# Tuning an antibody against an ArsR-type domain

The starting design is an antibody Fv set against an HTH arsR-type domain-containing protein from the TACK group. All structures and outcomes here are computer predictions, untested in the lab.

Target: MIEQINQIIKSLRECDRKIISFIYANGGQVYEKDIRNQLDEPRTTVWRTIKRLEEKGIITVRKEGNQNVIVLIVNHND

Starting design: VH: QVQLVQSGAEVKKPGASVKVSCRASGYTFPGISDSWVRQAPGQGLEWMGWIKLEDGSTDYSQKLQGRVTMTTDTSTNTVYMELRTLQSDDTAVYYCARGFQYEDGGYIVNQLGVWGQGTTVTVSS VL: DVVMTQSPLSLPVTLGQPASISCRSSQSLVRSNGNNYLNWFQQGPGQSPRRLIYKGSNRFSGVPDRFSGSGSGTDFTLKISRVEAEDVGVYYCMQSSQSRVTFGGGTKVEIK

Modelled complex:
């Protein structure tokens, strides 16, 4: 399990890994704006990363008012 | 869902050492550092140091330099803090806190996000 | 190491009224990128600390909007617009502008 997840993480782009690490360190959930503000990443880079991670099932996006909340999902085998 | 689980309470005599563990749920990500923070009874928070999980690099508070050692076991996603030559004023709750370190621009930024439940260490004769 | 000084040490407040906590650092917390590396934490009775504010003024996800941070450089303020019973606890500022992190001495918020 750890090895499978590490392989997925190693296959990601460096900016994707940075953003996942940031979400993880913040307890698994952040506002999208916090990614831009804390990591000084361009809006388009963050948006593309969120789409890639969502497509891979690593994160989900929840709307909270006018804010996007990025939630880290960990798929575990039972 | 991200949780840090620390080892149980310890009672030690002056002069002994204590080693507290902190294990994270899930997997290891690049850029993660863990800090240790202690809190004596009725007192504020005192930062002890950080360790970067990726390469084992550390920085310790000036007060504790020479008495504290932090190590990692990345295979189990666990960080250890050892404090040597214990005295009664080392009686405290010891917290691990997971932070994010970013290497860009030559600046180290340590944000303490997720905290463990704390480990009470009592030093008494 | 950077010295962080909080005031007041104790802050009794009436439910529903505002509270204001001051934090002062011995050095500027602004880095060359223009950011202020000042954080606020809350520790409820018998609980681990939890995060509230980063970079002086940004709330973490899940933090109620009655909490706000302001200030720059060496002088920072945490405000609670209307104190609720769950806001009881000790509040700490923390600088993260250097490798070695330091905390303020804490401000105990109590309901009077």
């Amino acid at each position: 399990m750890i090895e499978q997840i590490n392989q997925i993480i190693k296959s990601l782009r460096e900016c994707d890994r940075k953003i996942i690490s940031f979400i993880y360190a913040n307890g698994g959930q952040v506002y999208e704006k916090d990614i831009r503000n804390q990591l000084d990443e361009p809006r388009t880079t963050v948006w593309r990363t969120i789409k890639r991670l969502e497509e891979k099932g690593i994160i989900t996006v929840r709307k909270e008012g006018n804010q996007n909340v990025i939630v880290l999902i960990v798929n575990h085998n039972d | 869902q991200v949780q840090l689980v620390q080892s149980g309470a310890e009672v030690k005599k002056p002069g002994a050492s204590v080693k507290v563990s902190c294990r994270a749920s899930g997997y290891t990500f690049p850029g993660i550092s863990d800090s240790w923070v202690r809190q004596a009874p009725g007192q504020g928070l005192e930062w002890m140091g950080w360790i970067k999980l990726e390469d084992g690099s550390t920085d310790y508070s000036q007060k504790l330099q020479g008495r504290v050692t932090m190590t990692t076991d990345t295979s189990t996603n666990t960080v250890y803090m050892e404090l040597r030559t214990l005295q009664s004023d080392d009686t405290a709750v010891y917290y691990c806190a997971r932070g994010f370190q970013y290497e860009d621009g030559g600046y180290i930024v340590n944000q303490l996000g997720v905290w463990g439940q704390g480990t009470t260490v009592t030093v008494s004769s | 190491d950077v010295v962080m000084t909080q005031s007041p040490l104790s802050l009794p407040v009436t439910l529903g009224q505002p509270a204001s906590i001051s934090c002062r650092s011995s050095q500027s917390l602004v880095r060359s990128n223009g950011n202020n590396y000042l954080n606020w934490f809350q520790q409820g009775p018998g609980q681990s600390p939890r995060r509230l504010i980063y970079k002086g003024s940004n709330r973490f996800s899940g933090v109620p909007d009655r909490f706000s941070g302001s200030g720059s450089g060496t002088d920072f303020t945490l405000k609670i617009s209307r104190v609720e019973a769950e806001d009881v606890g000790v509040y700490y500022c923390m600088q993260s502008s250097q490798s070695r992190v330091t905390f303020g001495g804490g401000t105990k918020v109590e309901i009077k």

Residues are numbered sequentially along each chain, without an antibody numbering scheme.

The heavy chain lies along the target helix carrying K18, S21, F22 and Y24, with heavy-chain F29, I32 and F100 supplying nonpolar contact. Alongside, light-chain R51, Y54 and K55 hydrogen-bond to target N26, D34, N37 and Q38. Each mutant is compared with the working design, the best so far.

## Heavy-chain F100->G and Y102->R

What happens when two CDR-H3 rings become glycine and arginine? Computed binding goes down. Heavy-chain F100 had nestled among target K18, S21, F22 and L39, with heavy-chain Y102 against K18. The mutant cannot be placed reliably, so blaming the lost rings is only an inference.

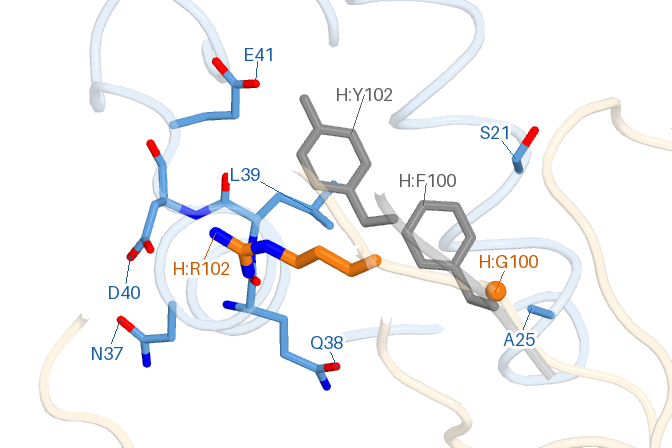
Heavy-chain F100->G and Y102->R, overlaid on the earlier pose near target S21, Q38 and L39, with old side chains gray, new ones orange and target residues blue. These views use one predicted model apiece and draw its polar contacts as dashes; a bond that most other predictions lack is treated as absent in the text.

## Heavy-chain F29->W and Y102->D

How do a larger ring and an acid fare? Predicted binding is about the same. The tryptophan keeps the phenylalanine's contacts with target I9, I20, S21 and Y24. The aspartate gives up target K18, suggesting that this particular contact is dispensable.

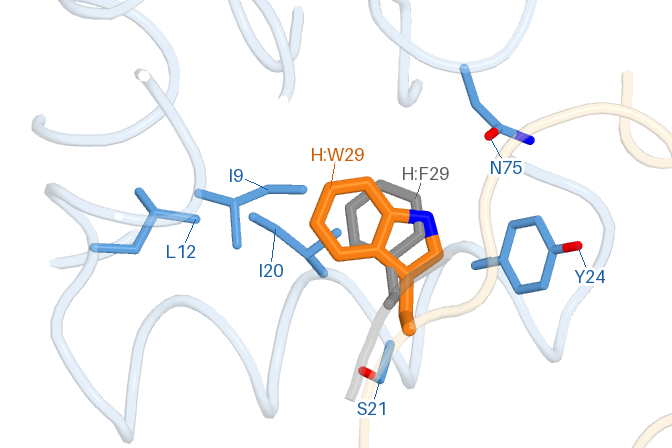
Heavy-chain F29->W beside target I9, I20, S21 and Y24.

## Light-chain N33->K

What does a lysine in CDR-L1 do? It is predicted to boost binding. The asparagine only grazed target D40, while the longer lysine rests against it, plausibly helped by their opposite charges. Elsewhere, heavy-chain V114 gains a backbone hydrogen bond to target A25, and heavy-chain S25 loses its bond to target Y24. This becomes the working design.

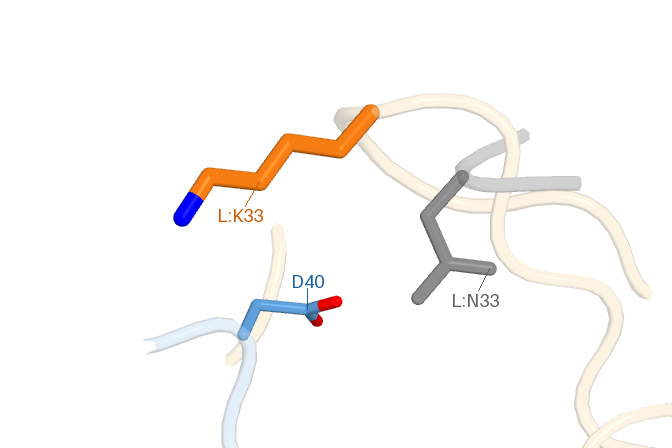
Light-chain N33->K beside target D40.

## Heavy-chain F29->Y

Does a hydroxyl on this ring matter? Computed binding hardly moves. Tyrosine meets the same target residues as phenylalanine, I9, I20, S21, Y24 and L72, so the site seems tolerant of different aromatics. The phenylalanine stays.

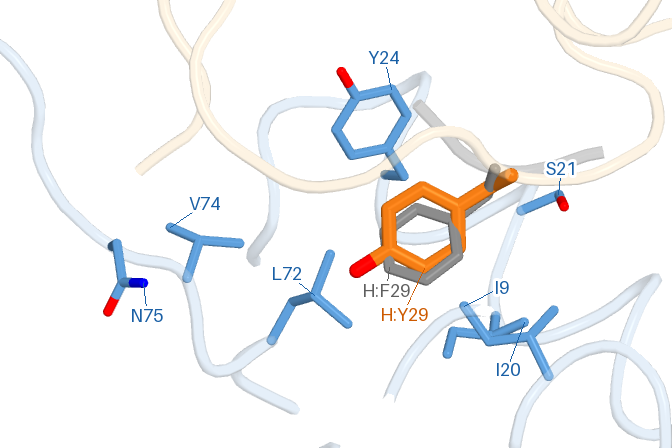
Heavy-chain F29->Y among target I9, I20, Y24 and L72.

## Heavy-chain Y27->K and light-chain Y54->N

What if a tyrosine on each chain is replaced? The mutant underperforms in silico. Heavy-chain Y27 lay against target I2, I5, N6 and I9; the lysine instead touches target H76 and bonds through its backbone to Y24. Light-chain N54 trades the tyrosine's hydrogen bond with target D34 for one with Q38. Either change could be responsible.

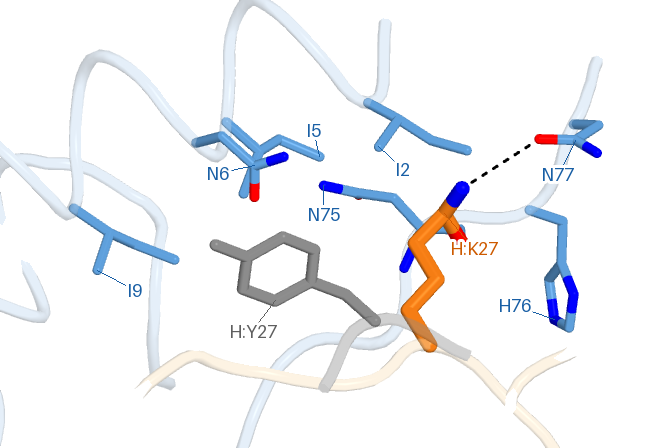
Heavy-chain Y27->K near target I2, I5, N6, I9 and H76.

## Heavy-chain T28->M and light-chain N35->Y

How do larger side chains fare in CDR-H1 and CDR-L1? Computed binding goes down. The threonine brushed target Y24, and the methionine finds no lasting partner. The tyrosine keeps the asparagine's hydrogen bond to target D40, while the salt bridge to D40 passes from light-chain K55 to K33. No clear cause emerges.

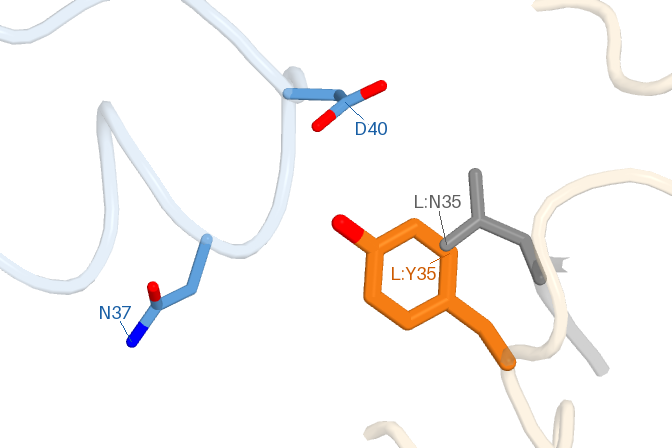
Light-chain N35->Y beside target N37 and D40.

## Heavy-chain K52->Y

What about a tyrosine in CDR-H2? It is predicted to diminish binding. Neither side chain stays in touch with the target, yet heavy-chain Y27 loses target I2 and N75, and heavy-chain I32 loses target A25. The effect may be indirect, through the neighboring CDR-H1 loop.

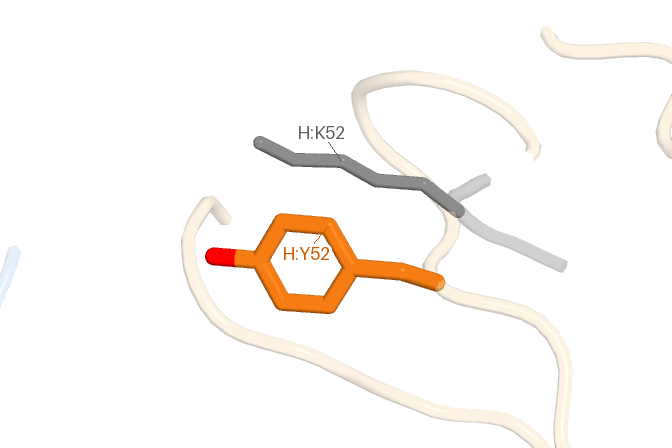
Heavy-chain K52->Y, with no target residue close enough to draw.

## Heavy-chain Y27->M

Can methionine stand in for this tyrosine? Predicted binding holds roughly level. Methionine keeps target I5 and gains a backbone bond to Y24, but drops I2, N6, I9 and N75. The ring looks replaceable, which shifts suspicion for the earlier loss toward the lysine's charge or light-chain Y54->N. The working design is unchanged.

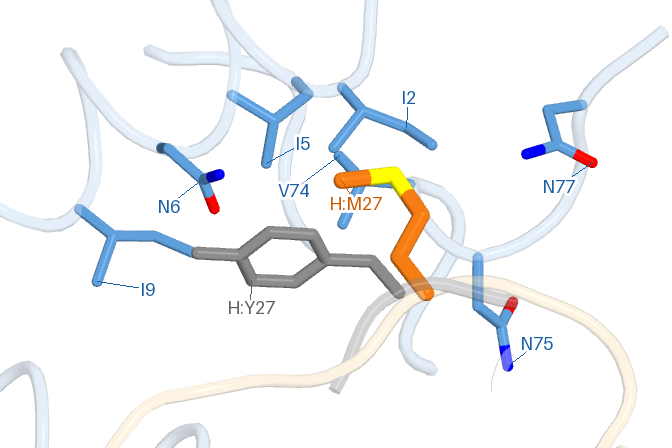
Heavy-chain Y27->M near target I2, I5, N6 and I9.

## Heavy-chain V114->W and light-chain Y54->F

What comes of adding a ring and removing a hydroxyl? Computed binding drops. At the end of CDR-H3, tryptophan touches target N26 and G27 but lacks the valine's backbone bond to A25. Light-chain F54 still meets target Q38 but, without a hydroxyl, cannot hydrogen-bond to D34. Either lost bond might matter.

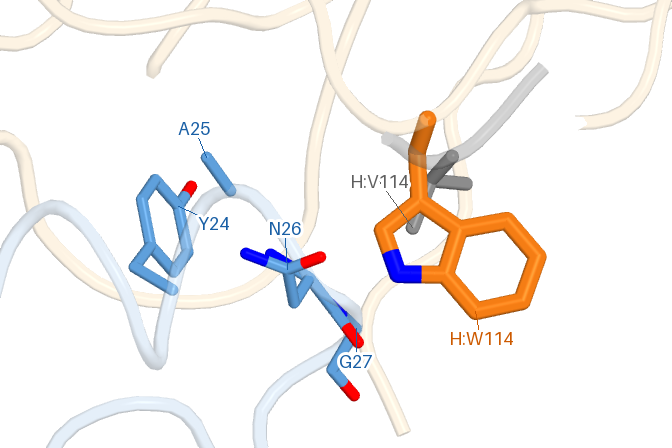
Heavy-chain V114->W beside target A25, N26 and G27.

## Heavy-chain T28->I and G31->Y

How does CDR-H1 take an isoleucine and a tyrosine? The mutant outperforms in silico. The glycine had no lasting contact, whereas the tyrosine lies against target E14, K18 and S21 and hydrogen-bonds to E14. The isoleucine merely skims target N6. The tyrosine looks the likelier contributor, though the pair is not separated, and both join the working design.

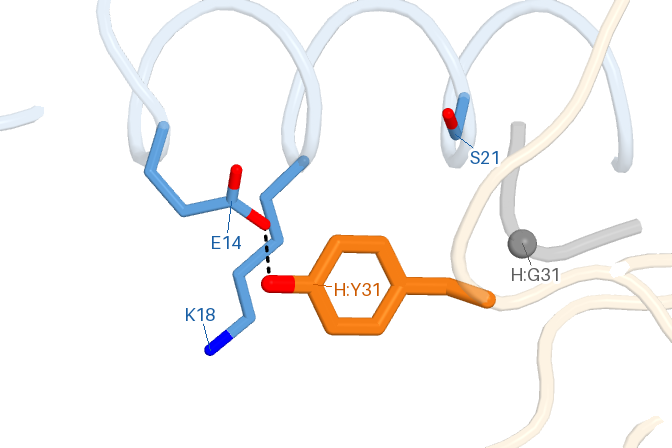
Heavy-chain G31->Y beside target E14, K18 and S21.

## Heavy-chain Y31->E

What if that tyrosine becomes glutamate? Computed binding goes down. The glutamate hydrogen-bonds to target S21 but loses E14 and K18, and heavy-chain P30 loses its backbone bond to S21. The tyrosine's reach and flat face probably suit this spot, while an acid may be repelled by target E14.

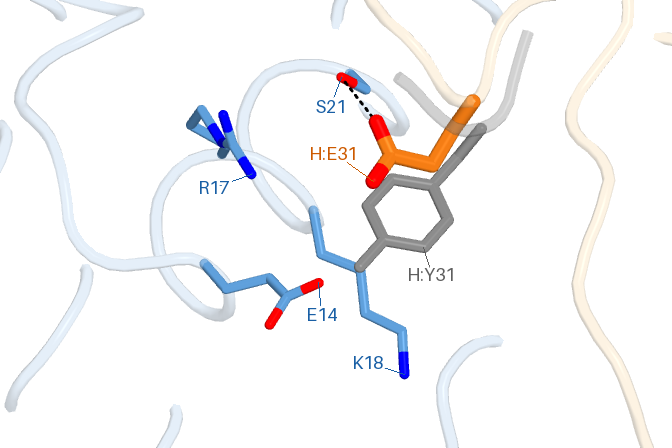
Heavy-chain Y31->E near target E14, R17, K18 and S21.

## Heavy-chain F100->D and light-chain S61->G

What do an acid in CDR-H3 and a glycine in CDR-L2 bring? Together they are predicted to diminish binding. Aspartate retains target S21 and F22 but not K18 or L39, and a charge plausibly fits this largely nonpolar patch poorly. The glycine exchanges the serine's contact with target Y31 for a backbone bond to D34. Heavy-chain Y31 also loses target E14.

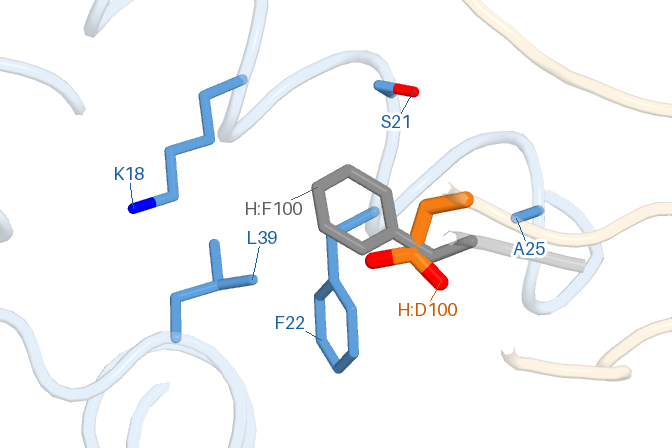
Heavy-chain F100->D among target K18, S21, F22 and L39.

## Heavy-chain Y31->A and light-chain Y54->S

What happens when both tyrosines shrink? Computed binding falls steeply. Alanine only just reaches target S21, leaving E14 and K18. Serine hydrogen-bonds to target Q38 but gives up D34. Stripping a ring and its acidic partner from each chain at once may explain the size of the drop.

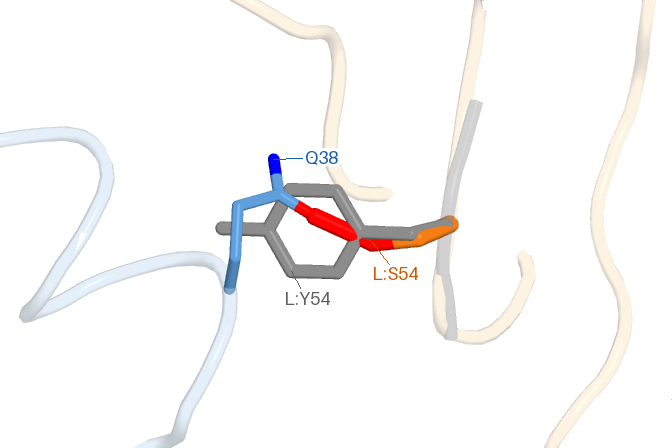
Light-chain Y54->S beside target Q38, with the old binder overlaid on the new pose.

## Heavy-chain P30->T and Y31->G

How does CDR-H1 fare with threonine and glycine side by side? The mutant underperforms in silico. Threonine preserves the proline's backbone bond to target S21, but glycine loses all the tyrosine's contacts. That points to the missing ring, though a looser loop could contribute.

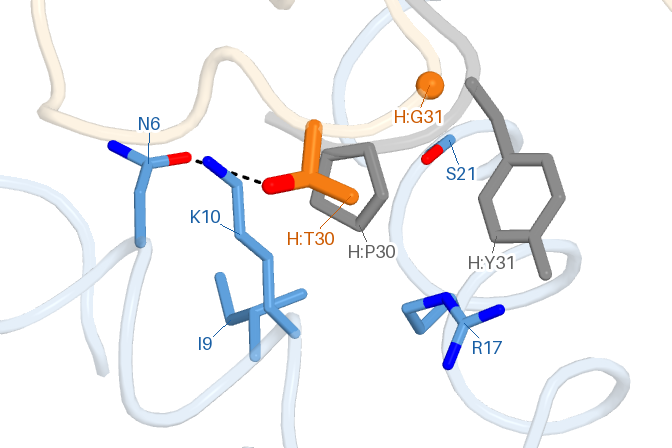
Heavy-chain P30->T and Y31->G near target R17 and S21, with the old binder overlaid on the new pose.

## Heavy-chain P30->E and G113->A

What do a glutamate in CDR-H1 and an alanine in CDR-H3 do? Computed binding goes up. Glutamate keeps the backbone bond to target S21 and adds a salt bridge with R17. Alanine rests against target N26, where glycine only brushed A25. Meanwhile, heavy-chain I28 settles against target I20, S21 and Y24, as heavy-chain F29 leaves Y24. Any of these shifts could help, and both mutations enter the working design.

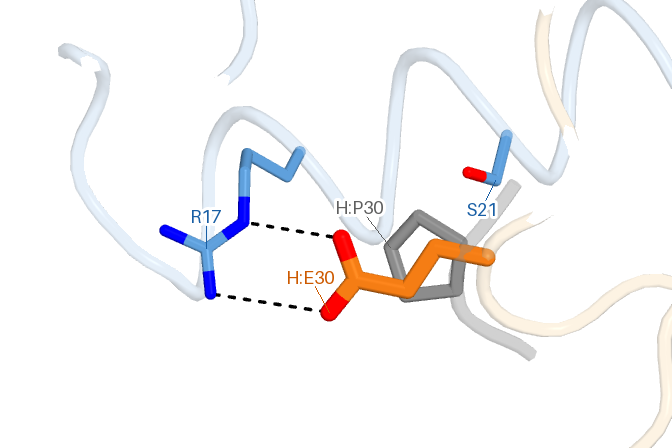
Heavy-chain P30->E beside target R17 and S21.

## Heavy-chain I32->Y and light-chain F60->Q

What about adding a ring to CDR-H1 and removing one from CDR-L2? The pair is predicted to diminish binding sharply. Tyrosine keeps the isoleucine's contacts with target Y24 and A25 but loses S21. Light-chain position 60 stays peripheral, grazing target N26 instead of Q38, while light-chain N35 loses its bond to target D40. Crowding by the tyrosine is possible, but the contacts do not explain so large a drop.

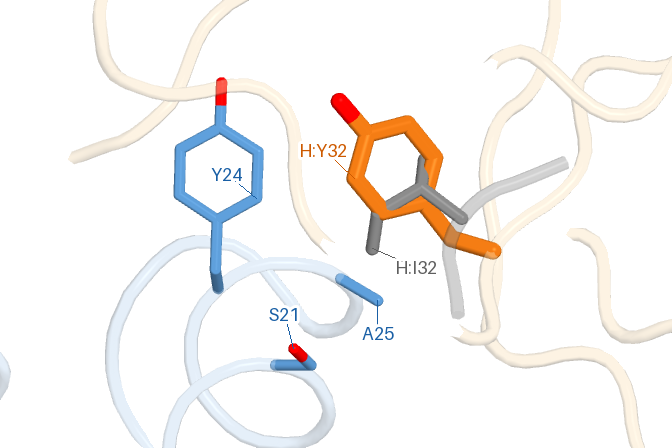
Heavy-chain I32->Y beside target S21, Y24 and A25.

## What this target wants

The best design carries light-chain N33->K and heavy-chain T28->I, P30->E, G31->Y and G113->A. It far outperforms the start in silico, and its interface is predicted with moderate confidence.

Final design: VH: QVQLVQSGAEVKKPGASVKVSCRASGYIFEYISDSWVRQAPGQGLEWMGWIKLEDGSTDYSQKLQGRVTMTTDTSTNTVYMELRTLQSDDTAVYYCARGFQYEDGGYIVNQLAVWGQGTTVTVSS VL: DVVMTQSPLSLPVTLGQPASISCRSSQSLVRSKGNNYLNWFQQGPGQSPRRLIYKGSNRFSGVPDRFSGSGSGTDFTLKISRVEAEDVGVYYCMQSSQSRVTFGGGTKVEIK

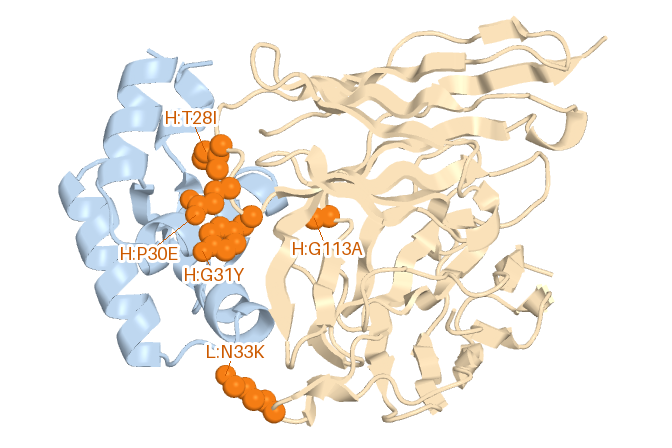
The final complex, with the target pale blue, the binder pale orange and side chains that differ from the start as orange spheres.

The predictions favor covering the target helix from E14 to A25. That means a tyrosine at heavy-chain 31 reaching target E14 and K18, a phenylalanine at heavy-chain 100 against target F22 and L39, and isoleucines at heavy-chain 28 and 32 near target Y24. An acid at heavy-chain 30 facing target R17 and an alanine at heavy-chain 113 are favored as a pair.

On the light chain, they favor a lysine at 33 by target D40 and a tyrosine at 54 bonding to target D34. Every mutant lacking that tyrosine underperforms, though each carries a second mutation.

Heavy-chain 27, 29 and 102 appear more forgiving. The predictions argue against small or acidic residues at heavy-chain 31 and 100, tyrosine at heavy-chain 52, and combining heavy-chain I32->Y with light-chain F60->Q.